Target, DUF5655 domain-containing protein: MVIADYFKSIENLLSNSKLIADKTIDFKEFSRDEGMVTGRLLFFGGFTLNFMEYILIEQQRPKYRFNLSDSKAKLIFRYDNASHHKEIPTFPHHKHLGTQVKPSEEVGLEEVISEIEIMILTESNRQC

Starting nanobody (VHH), numbered sequentially along the chain: QVQLVESGGGLVQAGGSLRLACIASGRSISDIAMAWFRQAPGKEREFVAAISRLLGFTYYGESVKGRFTISRDNAKNTVYLQMNRLKPEDTAVYFCAAYDPTSEYRSLNNLFDFWGQGTQVTVSS

In silico complex, binder last:
Amino acid sequence: MVIADYFKSIENLLSNSKLIADKTIDFKEFSRDEGMVTGRLLFFGGFTLNFMEYILIEQQRPKYRFNLSDSKAKLIFRYDNASHHKEIPTFPHHKHLGTQVKPSEEVGLEEVISEIEIMILTESNRQC
Amino acid sequence: QVQLVESGGGLVQAGGSLRLACIASGRSISDIAMAWFRQAPGKEREFVAAISRLLGFTYYGESVKGRFTISRDNAKNTVYLQMNRLKPEDTAVYFCAAYDPTSEYRSLNNLFDFWGQGTQVTVSS
């Protein structure tokens, strides 16, 4: 697999997502095996996902970040692998929920979208 | 093209337990979001529990949180609802529902695309 195949897989994922209302995606190919994707996805319900992935084909991603915010730009969650939370068992992979930092497995764009989908699907059933 | 069949409903005494199952076909449950809803006579349908596709994050309605557990078995393509400490107000028809992001159908009034026929749960006092 080369970086162009990965970028095509991202395009296909996003075209199949019924709950994305708008998207802005930037693909940067540095070599056949190295690149970066950045994007902003607007979901129905007013959620916005801002993300970046630095990709080395067939290797661990050196860097990723997925930030979900609501319609008032309040952070709902963030997944990233930044190196400043060494105390958690899944270091460097972690999730922010408001001000809390929690353990997290490494996540990709589809897993994050699946979490956003279920939040949207269940939102109308939340208590007042 | 997702078909859902619920089972495991019945009559149970208050304080008892019951386990519902929802067998899916047409799609792997790892690729679809799944939920349980319930409807008592004369009331609107109420969200009970949901499990996300892929990583299986779980969500619960406030009235059942701490008593009910949603889970899945990918090998059997089945989603379960474990209901503990049942109360008479849990009496309802329980429905399994699914959301498939790749489905052509889209309903703005109900985001879950596919529904089972329901199974009756009756909790006697």

All structures and outcomes here were computed, and none was measured in an experiment.

Trial 1 made Y105F+F112V in the binder's CDR3. Y105 had hydrogen-bonded to the backbone of target K18, and F112 had rested on target L121. Introduced into the binder, the pair gave a predicted affinity that was severely compromised. The variant could not be placed reliably, so its contacts were unknown. It had lost a hydroxyl and an aromatic ring, but neither loss could be blamed alone. The starting design stayed the parent, the best design so far and the base for the next replacements.

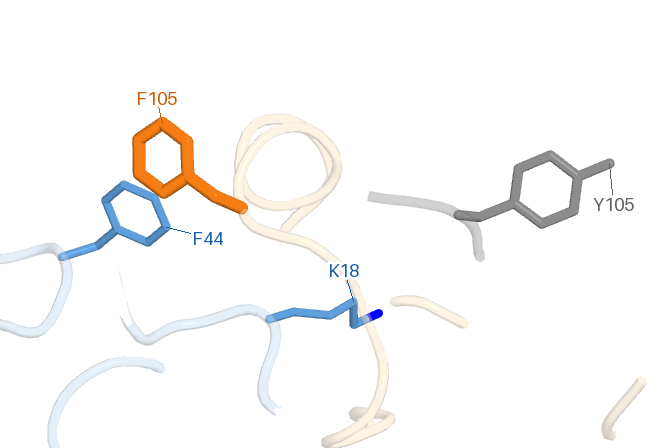
Y105F overlaid on the parent's pose near target K18 and F44, with the old side chain gray, the new one orange and target residues blue. Throughout, dashed lines are the polar contacts of just the one model drawn; the text counts only contacts that most of the models share.

Trial 2 was L54H+P101Y+F112L. L54 in CDR2 had lain against target E110, E111 and S114, P101 in CDR3 had grazed target N16, K18 and E117, and F112 had covered target L121. The prediction was a much worse binder, with no dependable binding geometry. A more polar residue at 54, a less constrained loop at 101 or a smaller side chain at 112 could each have contributed.

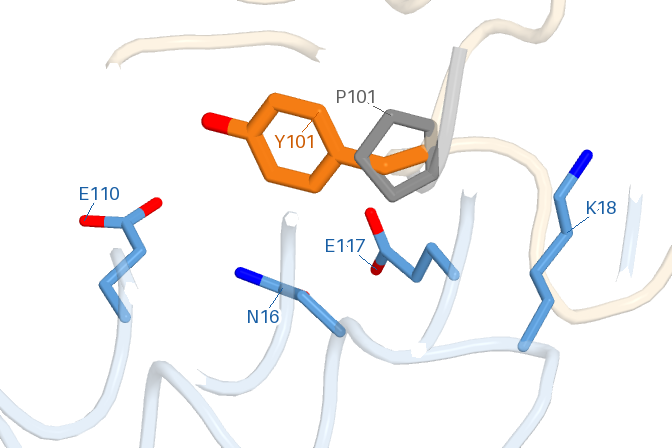
P101Y overlaid on the parent's pose beside target N16, K18, E110 and E117.

Trial 3 combined S52Y+L54N in CDR2, where S52 had touched target I118 and L54 had met the start of the same helix. The sequence containing them was predicted to bind far more loosely. The modelled complex was uncertain. Tyrosine may have been too large for the serine's place, and asparagine offered less nonpolar surface than leucine.

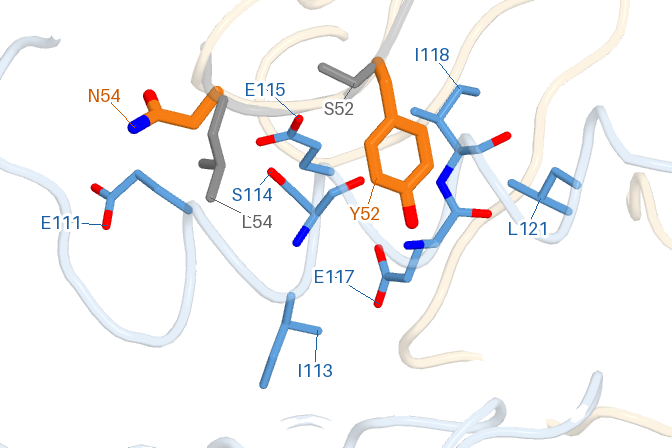
S52Y+L54N overlaid on the parent's pose along the target helix from E111 to L121.

Trial 4 introduced A33L+S103M. A33 in CDR1 had only brushed target I118 and L121, as S103 in CDR3 had brushed target K18. With both replacements, computed affinity fell sharply, and no trustworthy arrangement emerged. Both side chains had grown, so crowding was a possible cause: a light contact need not mean there is room to fill.

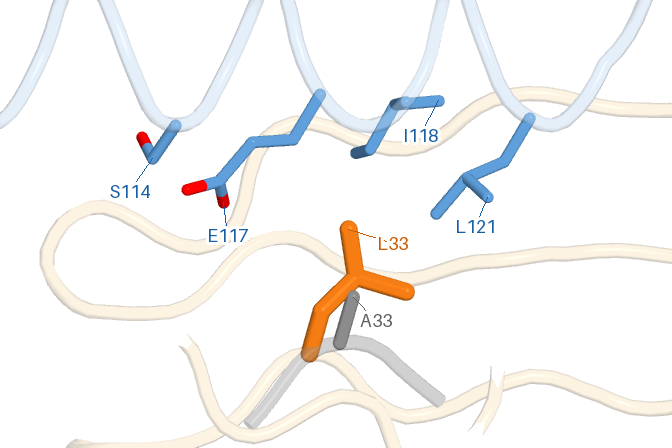
A33L near target S114, E117, I118 and L121.

Trial 5 was S52T+R53Y in CDR2. S52 had sat against target I118, while R53 had formed salt bridges with target E110 and E117 and a backbone hydrogen bond with S114. The result was a far worse predicted binder, whose position on the target was unresolved. Tyrosine could not supply the positive charge suited to those glutamates, a likely cost, though threonine's added branch may also have mattered.

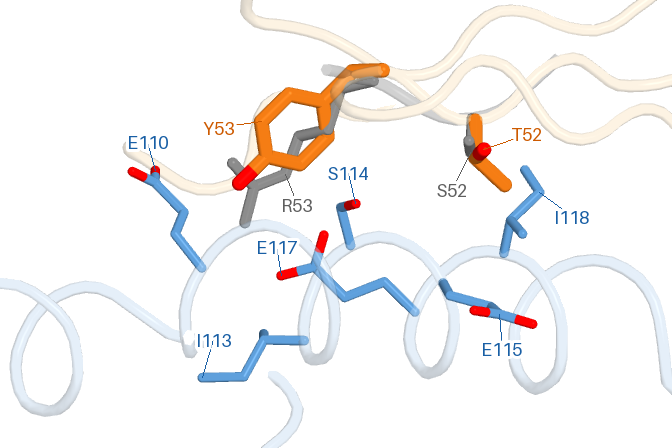
S52T+R53Y overlaid on the parent's pose near target E110, S114, E117 and I118.

Trial 6 paired L54N+Y59F in CDR2. L54 had contacted target E110, E111 and S114, and Y59 had lain on target I118 and M119. This sequence was expected to bind much more loosely and could not be docked with confidence. Every replacement of L54 had now accompanied a large drop, suggesting a preference for leucine, although none had been made alone.

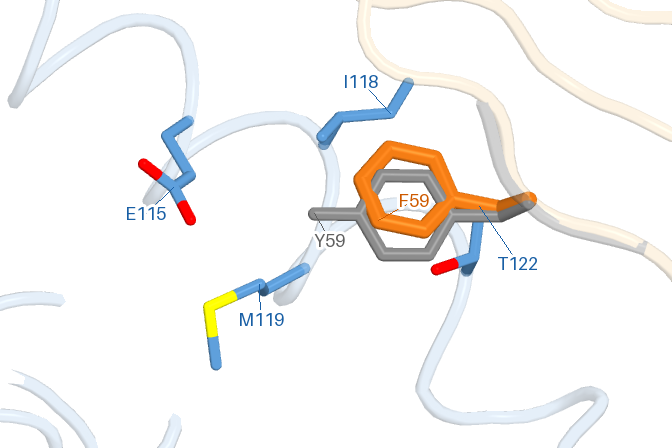
Y59F overlaid on the parent's pose beside target E115, I118, M119 and T122.

Trial 7 made F57I+Y99G. F57 in CDR2 had leaned on target E115, and Y99 in CDR3 had spanned target K18, L19, E117 and L121. Together the replacements left predicted affinity badly compromised, with no credible model of the complex. Glycine removed a side chain that linked the target's loop and helix, plausibly the greater loss, but the effect of F57I was not separated.

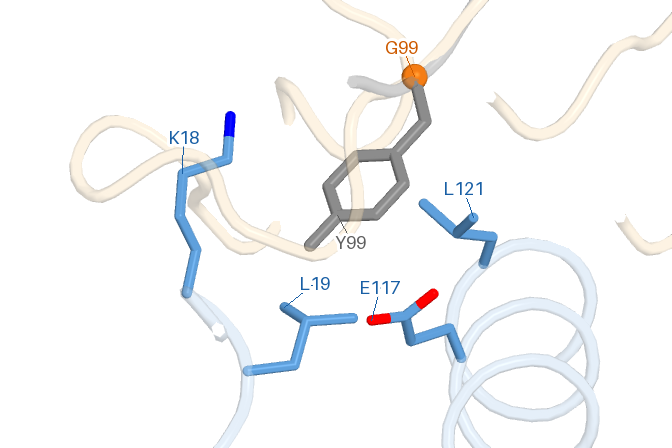
Y99G overlaid on the parent's pose facing target K18, L19, E117 and L121.

Trial 8 was F57Y+P101Y. F57 had touched target E115, and P101 had skimmed target N16, K18 and E117. The modelled outcome was a much worse binder with an undetermined orientation. P101Y had also been part of the drop in trial 2, so tyrosine may have fitted poorly there. The parent was still the starting design.

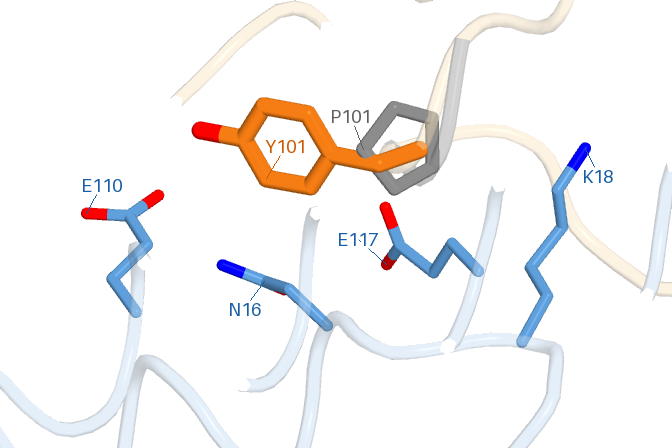
P101Y overlaid on the parent's pose near target N16, K18, E110 and E117.

Trial 9 changed CDR3 with P101H+Y105F+N110D. P101 had made only glancing contacts, Y105 had hydrogen-bonded to the backbone of target K18, and N110 had made no lasting contact. The sequence containing all three was predicted to bind more tightly and became the parent. H101 formed a backbone-to-backbone hydrogen bond with target K18, and F105 settled on target L19 and F44, while D110 stayed out of steady contact. Binder S103 also gained a hydrogen bond to K18, and binder L108 reached F44. The loop had probably found a closer fit, with phenylalanine suiting the nonpolar patch, though the credit belonged to the set. Y105F, also present in trial 1, was evidently acceptable in this company.

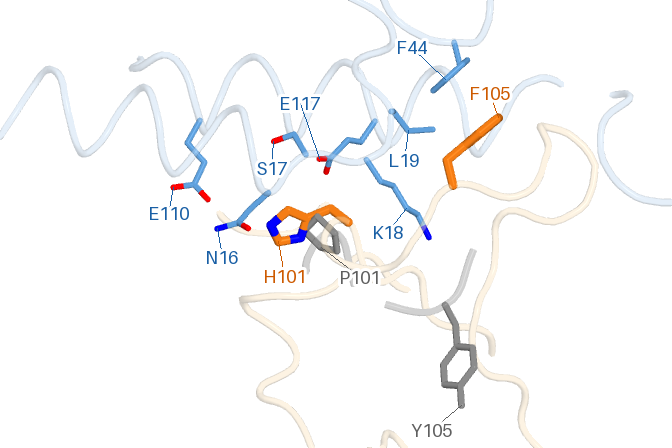
P101H+Y105F near target N16, S17, K18, L19, F44 and E117.

Trial 10 introduced N109Y+F112L in CDR3. N109 had had no persistent partner, and F112 had rested on target L121. The pair greatly reduced the computed affinity and left the binding mode unclear. F112L had now featured in two large drops, each time with a new tyrosine elsewhere in the loop, and the contacts did not reveal the cause.

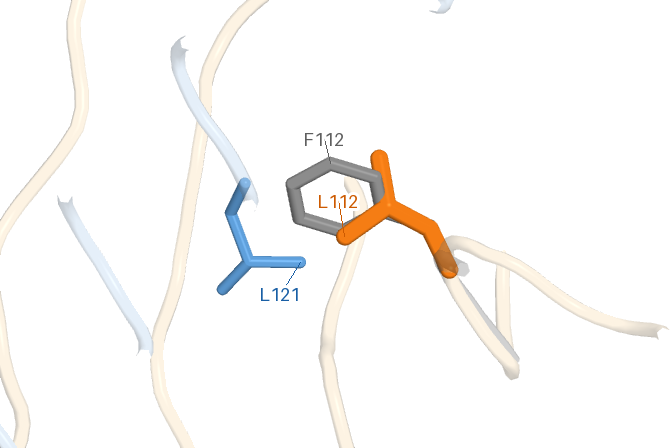
F112L overlaid on the parent's pose next to target L121.

Trial 11 was S52F+Y59V in CDR2. S52 had touched target I118, and in this parent Y59 had covered target I118, M119 and T122. The prediction was a far worse binder, without a reliable placement. Tyrosine, threonine and phenylalanine at 52 had all accompanied large losses, consistent with little room beside the helix, although Y59V could have shared the blame.

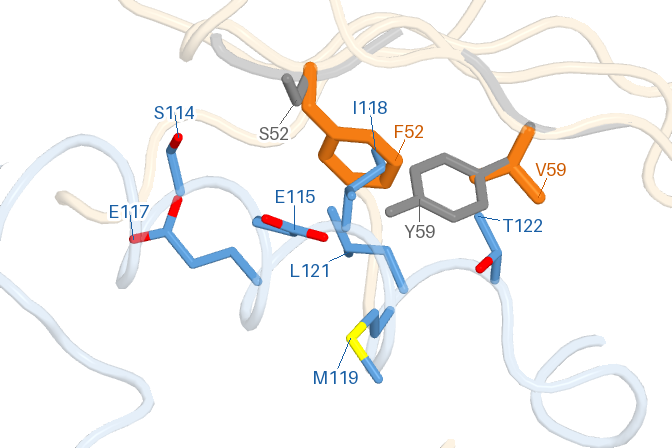
S52F+Y59V overlaid on the parent's pose along the target helix from S114 to T122.

Trial 12 combined L55I+Y59E in CDR2. L55 had contacted target E111, and Y59 had lain across target I118, M119 and T122. The sequence containing them bound more tightly in the prediction and became the parent. I55 kept the E111 contact, and E59 still touched I118 and T122. Binder F47, S52 and R53 gained contacts with target N125, S114 and E110, respectively. A subtle reseating along the helix may have helped, but which replacement drove it was unknown. Position 59 evidently did not require a ring.

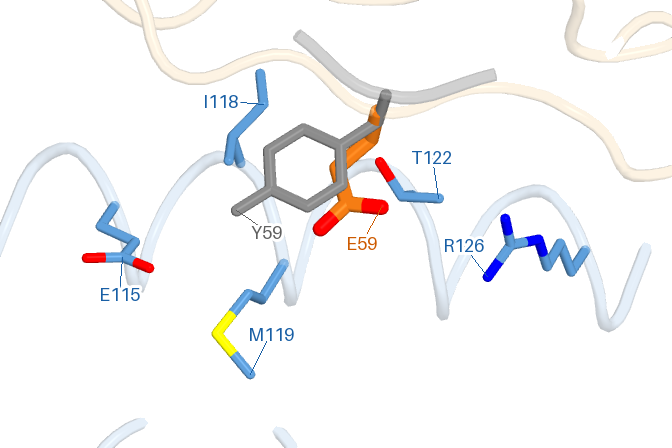
Y59E beside target E115, I118, M119, T122 and R126.

Trial 13 made Y99H+F105S in CDR3. Y99 had reached target K18, L19, E117 and L121, and F105 had covered target K18, L19 and F44. Introduced together, they gave a predicted affinity that was compromised, and the parent was kept. H99 retained only L19 and L121, and S105 made no stable contact. Binder H101 gained target S17, but binder D100 and S103 lost their hydrogen bonds to K18, and binder D113 lost its salt bridge to it. Serine was probably too small and polar to cover the L19 and F44 patch.

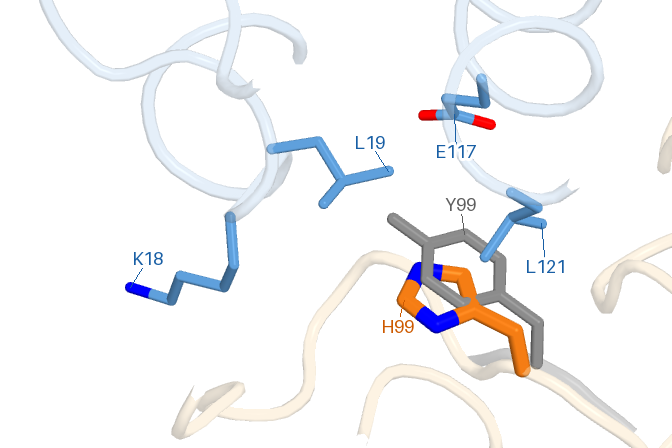
Y99H facing target K18, L19, E117 and L121.

Trial 14 was Y99H+F112V. Y99 had again bridged the target's K18 loop and helix, and F112 had sat on target L121. The computed result was a better binder, which became the parent. H99 held L19 and L121, while V112 lay against target N125 and made a backbone hydrogen bond with it. Binder F47 now touched L121, and binder F57 gained target Y79 and E111. These gains apparently outweighed the loss of the K18 contacts made by binder D100, S103 and F105. The smaller valine may have let the binder settle toward N125. Since F112V had been in the losing pair of trial 1, and Y99H in that of trial 13, their value seemed to depend on the surrounding residues.

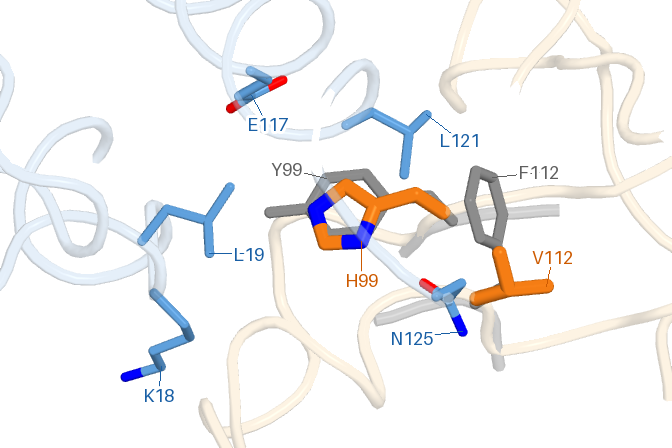
Y99H+F112V near target K18, L19, E117, L121 and N125.

Trial 15 introduced R53G+F105Y+D110P. R53 had made salt bridges with target E110 and E117, F105 had rested on target L19 and F44, and D110 had grazed target N125. This sequence was predicted to bind far more loosely, and the binder shifted on the target. G53 had only a backbone hydrogen bond with E117, Y105 had no steady partner, and P110 touched F44. Binder L54 moved from target E110 and E111 to I113, and binder F47 left L121. Losing the arginine's charge probably freed an anchor, in keeping with trial 5, and the lost nonpolar contacts at 105 may have added to the cost.

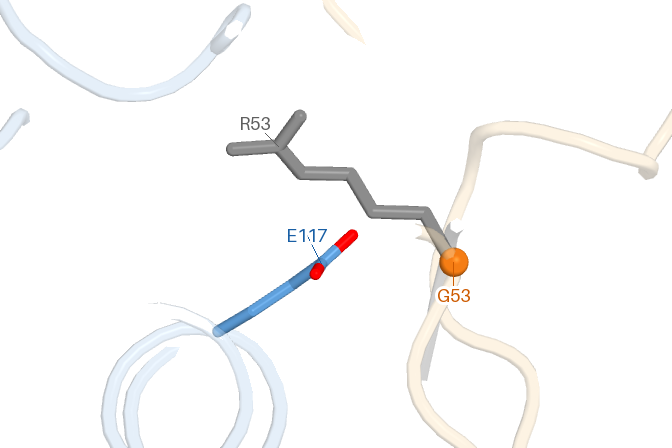
R53G near target E117, with the parent overlaid on the new pose.

Trial 16 made H101P+T102G in CDR3. H101 had touched target E117 and shared a backbone hydrogen bond with target K18, and T102 had brushed target N16 and K18. With these replacements, modelled affinity declined. The local contacts survived, showing that the K18 bond did not need histidine. Farther away, binder F47 lost target L121 and binder F57 lost target Y79 and E111, although F57 gained I118 and binder L54 gained S114. Altered loop flexibility may have tilted the binder, but the local contacts did not explain the decline.

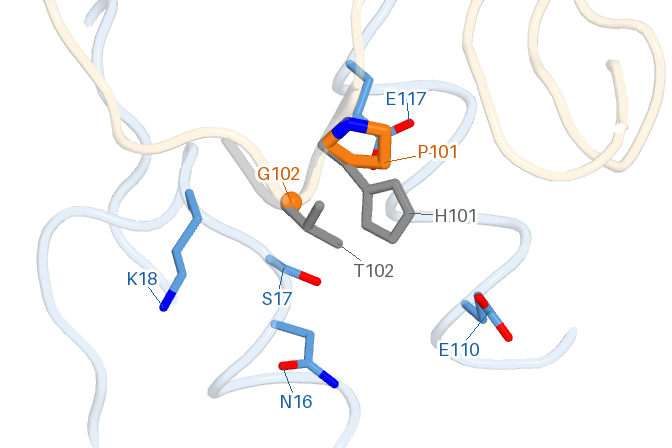
H101P+T102G near target N16, S17, K18, E110 and E117.

The best design was that of trial 14, carrying L55I+Y59E+Y99H+P101H+Y105F+N110D+F112V. Its interface was modelled with confidence, and it was predicted to bind far better than the starting design.

Final sequence: QVQLVESGGGLVQAGGSLRLACIASGRSISDIAMAWFRQAPGKEREFVAAISRLIGFTEYGESVKGRFTISRDNAKNTVYLQMNRLKPEDTAVYFCAAHDHTSEFRSLNDLVDFWGQGTQVTVSS

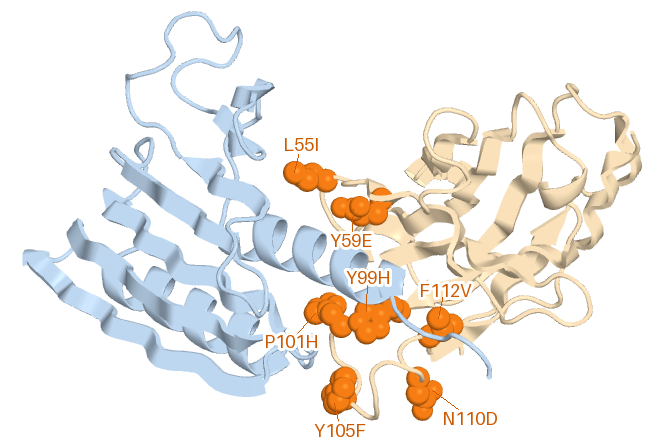
The final complex, with the target pale blue, the binder pale orange and the side chains that differ from the start as orange spheres.

The predictions favored a binder that gripped the target's E110 to T122 helix along with the neighboring loops. On the helix, they favored a positive R53 between target E110 and E117, a small S52 against target I118, and nonpolar L54, I55 and F57 around target E111. Binder E59 was accepted over target I118 and T122, despite lying near the like-charged E115. On the loops, they favored nonpolar F105 and L108 over the target's L19 and F44 patch, H99 bridging target L19 and L121, and binder H101 and E104 holding target K18 by a backbone hydrogen bond and a salt bridge. At the helix's far end, binder F47 and L111 covered target L121, while binder N109, L111 and a compact V112 made backbone hydrogen bonds with target N125.

The predictions disfavored sets that removed the charge at binder position 53, enlarged 33 or 52, made 54 polar, or placed glycine at 99, tyrosine at 101, serine at 105 or leucine at 112. No replacement was tried alone, so these preferences applied most securely to the combinations in which they appeared.